Researcher: The target is a contact-dependent growth inhibition system immunity protein from Luteibacter: MSLKPRRGASAYLKPEFILVDTFSGLGLMGRDPMGLSACLNADAEPEILGNAVKGALEKSRWLSLDEYPTFFDWKERKKDEAARDAHLIEAFGYKTRKQLYRDMKCCSIYEADGIIVVSPTVHERLDAWTGEGIDQEDKVAVALSSSLKEIGDALILGFSRCR

The starting design is an 87-residue minibinder: MPDYKRMLILLVEIIAQMFPDMREEAEEFKRQMPDMSLEDMLDRVLELLERIERHYGGSSSSPERKMLSKMADLVRDLKEEVDEENQ

Predicted complex (target, then binder):
Amino acid sequence: MSLKPRRGASAYLKPEFILVDTFSGLGLMGRDPMGLSACLNADAEPEILGNAVKGALEKSRWLSLDEYPTFFDWKERKKDEAARDAHLIEAFGYKTRKQLYRDMKCCSIYEADGIIVVSPTVHERLDAWTGEGIDQEDKVAVALSSSLKEIGDALILGFSRCR
Amino acid sequence: MPDYKRMLILLVEIIAQMFPDMREEAEEFKRQMPDMSLEDMLDRVLELLERIERHYGGSSSSPERKMLSKMADLVRDLKEEVDEENQ
């Protein structure tokens, strides 16, 4: 169950942009620096969003245990996260990490057995989101074989359910 | 299917990197882990994660707290899975 192979992505929404990142792992999942990181206009068409979601999922890796220590090397992960934050702050004219993350919505996206599930989240603070308080009915399921528009619409619906 | 025991040991290695002031304790725990049953190992790793959460729980949204929470969720899910197989 928890270790059944799946592909992952995470999507973030701000007034200034939509970001779609590949997530990889084995049970424990994290942003894959070698995956897709698509920064899109906040008003991007559903087809463009759907294409980014599929592309991010396509790049997702289900690791072997031999890959685990390298992928989850904590020093390297902190460095990668700091660099990504710094880039977004500069690109969109923010001044602080707090400003970057203020009112940011996040959806977790997983695909297994040809089904994409977009899960809304609750923003706790800064870069922390939780699934607590999100019911199964709030999750949005769409077939991997669906049109790009349908997949993009699923993500838009997921964002509308974030709190 | 991955070896759950090896995965749990690797999680403790990551914890040691995340919390250097706990490195010696984490390394000692790792030495004990191969001799544990899977059920005991899951219980002990979850206890460790929850203790660290209490010790550092006053911190806001540090990257360490975020990863710690993900680890705890994973271990809880694995524990439920193992408990169901034993029923």

How does it sit?

Modeller: Every structure and binding effect here is computed, not measured. The binder's helices 1 and 4 lie across target L3, L26, L28, L65, Y68 and F72. Binder Q17, M18, P63, E64 and M67 gather around target W74. Each variant is compared with the parent sequence, the best design so far.

Researcher: Is E64Q positive, negative or null for affinity?

Modeller: Strongly negative, the prediction says. In helix 4, E64 hydrogen-bonds to target W74 and forms a salt bridge with target K78. Neutral glutamine still touches the tryptophan but loses both bonds, so the charge probably matters.

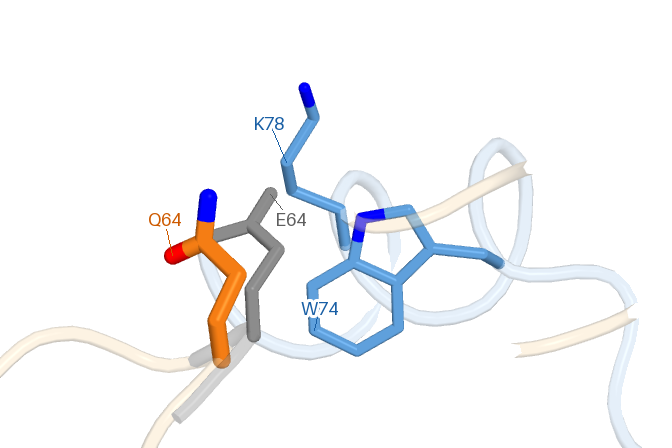
E64Q beside target W74 and K78, with the old side chain gray, the new one orange and target residues blue. These views use one predicted model apiece and draw its polar contacts as dashes; the text goes by what most predictions agree on, which may be fewer bonds.

Researcher: Is binding stronger or weaker with M18L?

Modeller: Much weaker, as modelled. Methionine in helix 1 rests against target W74, while the leucine variant has no reliable placement. The shorter, branched side chain may fit the ring poorly.

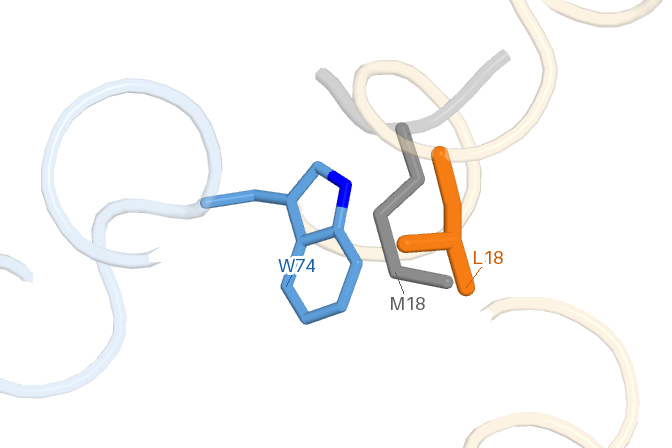
M18L beside target W74.

Researcher: Would you expect Y4N with L74I to help engagement?

Modeller: No, together they should hinder it greatly. Binder position 4 trades contact with target L3 for a hydrogen bond to target M1's backbone. In helix 4, isoleucine keeps leucine's contacts with target G27 and L28. Binder M7 loses target L65, but neither swap can be singled out.

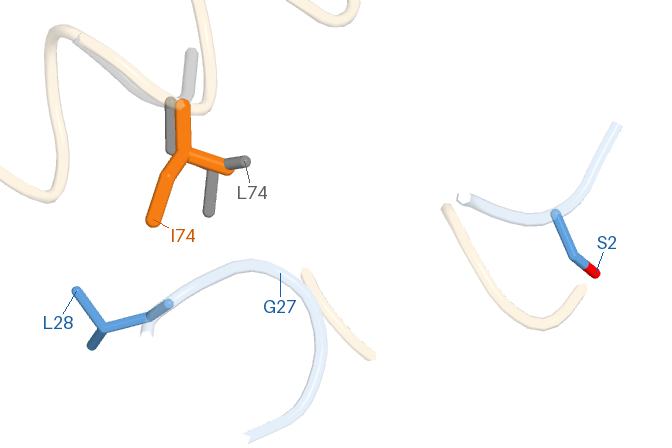
L74I beside target S2, G27 and L28.

Researcher: How does I14L compare with the parent sequence?

Modeller: It is predicted to bind more tightly, and becomes the parent. This helix 1 residue keeps target F72 and exchanges target Y68 for W74. Leucine branches farther from the backbone, which may help it reach the tryptophan. Binder L11 also gains target L28, although binder R6 loses its salt bridge to target D66.

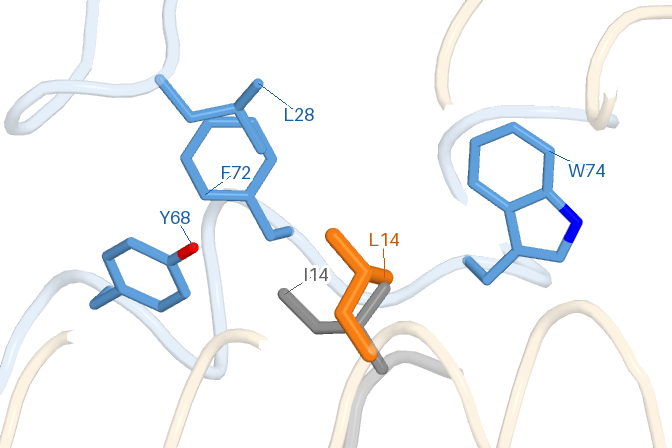
I14L among target L28, Y68, F72 and W74.

Researcher: How does binding shift, if at all, with M18L on this parent?

Modeller: Sharply downward in the prediction. Methionine's contact with target W74 again gives way to an uncertain placement, suggesting that leucine is a poor substitute on either background.

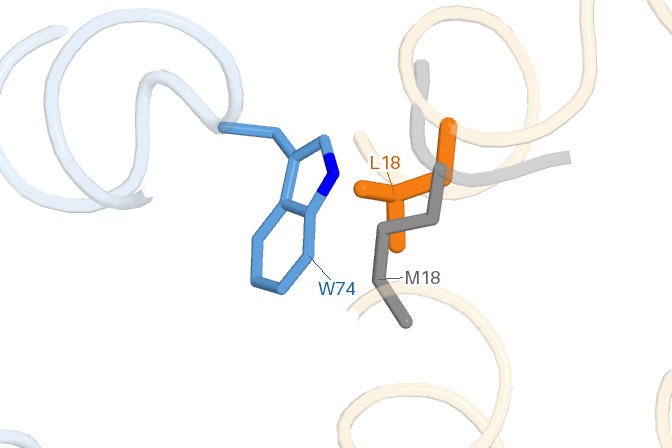
M18L on the I14L background, beside target W74.

Researcher: Does Q17F make a better or a worse binder?

Modeller: A far worse one, computationally. In helix 1, Q17 touches target W74 and hydrogen-bonds to its backbone. A phenylalanine side chain cannot make that bond, a plausible cause, though the variant's placement is too uncertain to inspect.

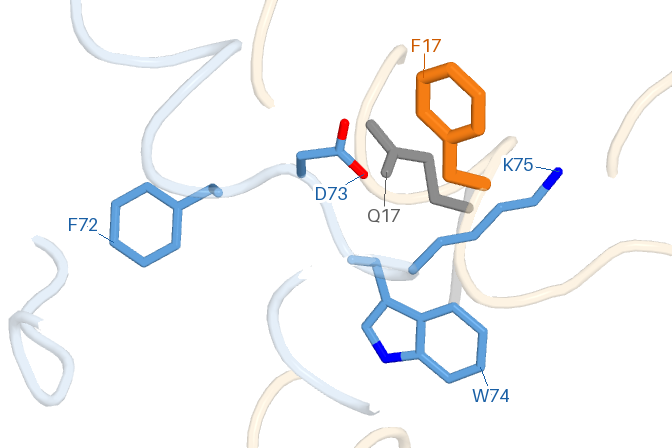
Q17F near target F72, D73, W74 and K75.

Researcher: How would you rate M1Y with Y4N for affinity?

Modeller: Null, most likely, in the prediction, so the parent stays. At the binder's tip, tyrosine only grazes target S2, which methionine lay against. N4 replaces Y4's broader contacts with hydrogen bonds to the backbone of target M1 and L3. This tolerance casts suspicion on L74I in the earlier pair, though the backgrounds differ.

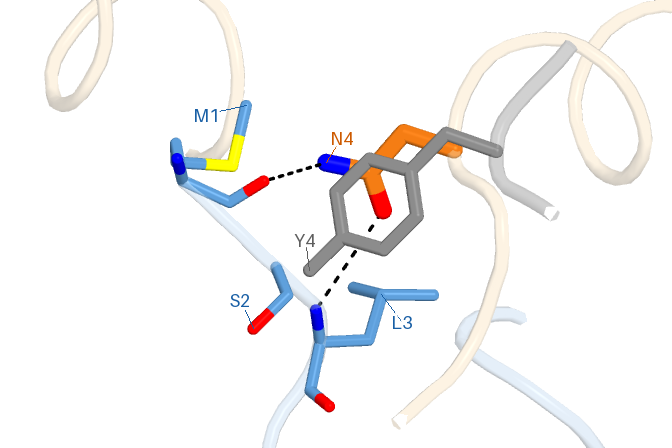
Y4N beside target M1, S2 and L3.

Researcher: Stronger or weaker with R6Y?

Modeller: Neither; predicted binding is about equal, and R6 stays. Both side chains lean from helix 1 onto target L65. With arginine's salt bridge already absent in this parent, a ring may serve as well as its long carbon chain.

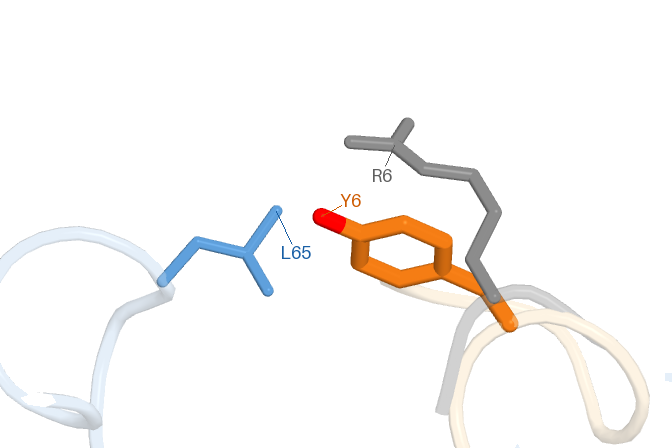
R6Y beside target L65, with the old binder laid onto the new pose.

Researcher: Should M7E with L74D help the binder engage?

Modeller: No, they are expected to hinder it severely. Binder position 7 leaves target L3 and L26 for a salt bridge with target R6 and hydrogen bonds to target Y110 and the M29 backbone. Binder D74 loses target G27 and only brushes L28, and the whole binder shifts. The new bonds probably cannot repay the cost of putting charges against a greasy surface.

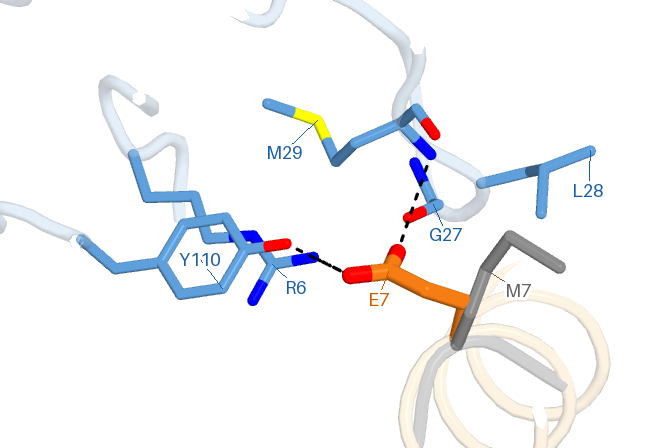
M7E near target R6, G27, L28, M29 and Y110, with the old binder laid onto the new pose.

Researcher: How does M7L with L74F compare with the parent?

Modeller: It binds more tightly in the model, and both swaps carry forward. Binder L7 keeps target L3 and L26, and binder F74 keeps target G27 and L28. Elsewhere, binder K66 gains a salt bridge to target E81. The hydrophobic shapes may fit better, but unchanged partners leave the cause, and each swap's share, unclear.

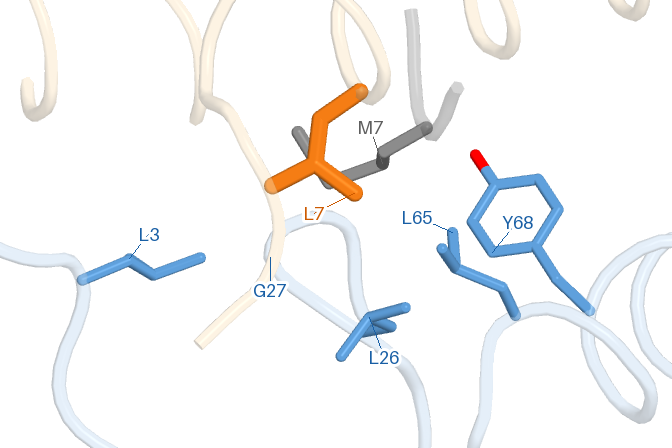
M7L among target L3, L26, G27, L65 and Y68.

Researcher: Does binding shift with M18W and S59D?

Modeller: Predicted binding shifts downward. Binder W18 retains target W74, adds R77 and hydrogen-bonds to the F72 backbone, but binder L14 loses the target tryptophan. The larger ring may crowd its neighbour. Binder loop position 59 has no lasting contact before or after, though its new charge could still contribute.

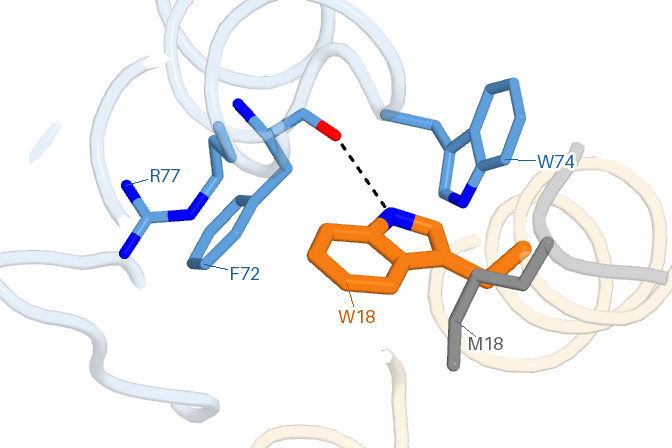
M18W beside target F72, W74 and R77.

Researcher: Better or worse with L14I and R65Q?

Modeller: Worse, by prediction. Binder I14 returns to target Y68 and loses W74, reversing the earlier exchange. In helix 4, Q65 removes a positive charge near target R125 but also gives up close contact with R125 and A128. Either loss could matter.

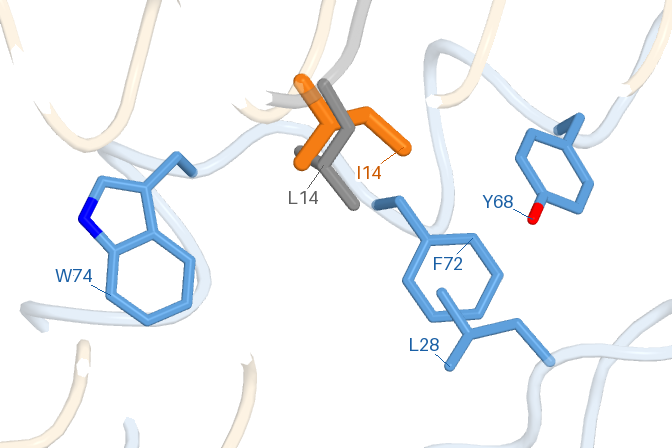
L14I among target L28, Y68, F72 and W74.

Researcher: Are L14K and K66R together positive, negative or null?

Modeller: Negative for predicted affinity. Binder K14 hydrogen-bonds to target F72's backbone but loses W74. In helix 4, R66 keeps the salt bridge to target E81 and adds bridges to target D85 and D127, while lying near positive target R97. A charge among the aromatic rings may outweigh those gains, though the swaps are not separated.

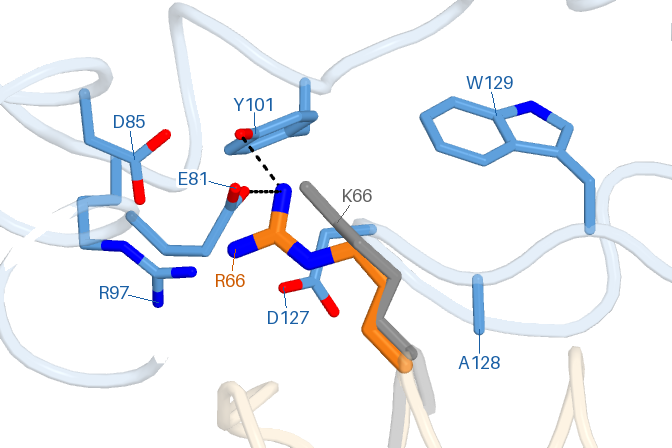
K66R among target E81, D85, R97, Y101, D127, A128 and W129.

Researcher: Stronger or weaker with D3L and Y4R?

Modeller: Stronger, as computed, and this becomes the parent. Binder D3 had no stable partner, whereas leucine meets target L3 and L65. Binder R4 keeps target L3 but gives up M1 and S2, while binder F74 gains target S2 and L3. Extra hydrophobic coverage is a plausible reason, though the credit belongs to the pair.

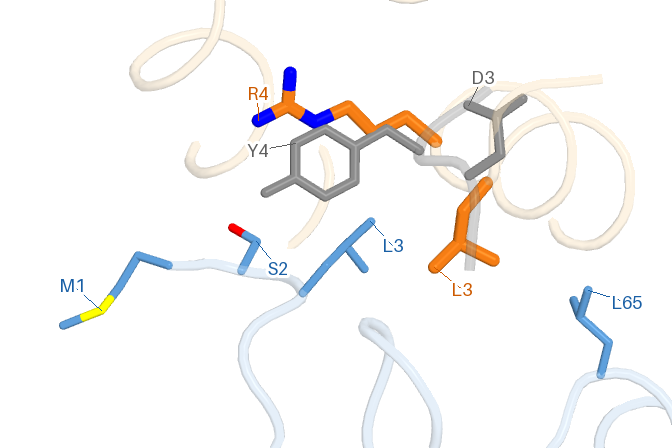
D3L and Y4R beside target M1, S2, L3 and L65.

Researcher: Would you expect F74R to help?

Modeller: No, it should hinder engagement. Binder R74 keeps target L28 and picks up M1, but loses S2, L3 and G27. It also brings positive charge close to target R6. Repulsion and poorer hydrophobic coverage probably both count against it.

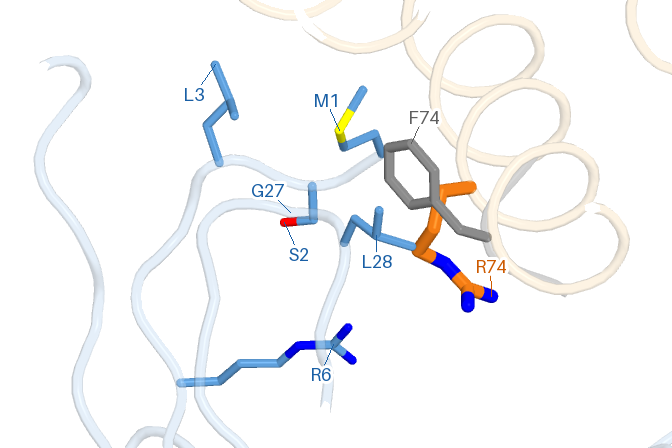
F74R near target M1, S2, L3, R6, G27 and L28.

Researcher: Which design comes out best?

Modeller: The one carrying D3L, Y4R, M7L, I14L and L74F, predicted to bind far better than the start: MPLRKRLLILLVELIAQMFPDMREEAEEFKRQMPDMSLEDMLDRVLELLERIERHYGGSSSSPERKMLSKMADFVRDLKEEVDEENQ

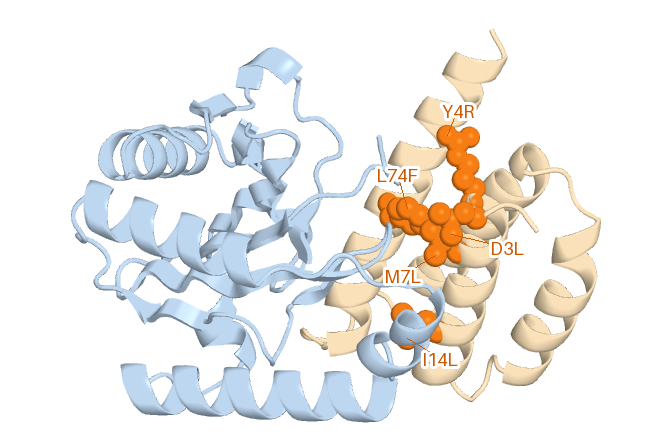
The whole final complex, with the target pale blue, the binder pale orange and side chains that differ from the start as orange spheres.

Researcher: What does this target want from a binder?

Modeller: The predictions favor close, varied packing around target W74: leucine at binder position 14, methionine at 18, a hydrogen-bonding glutamine at 17, and glutamate at 64 to pair with target K78. Over target L3, L26, L28 and L65, they favor hydrophobic side chains, with binder L3, L7 and F74 each arriving as part of a pair. Binder K66 suits target E81, while binder positions 1, 4 and 6 appear more forgiving.

They disfavor neutralizing binder position 64, leucine at 18 and phenylalanine at 17. Variants with charges at binder positions 7, 14 or 74 also fare worse, even when they gain hydrogen bonds or salt bridges.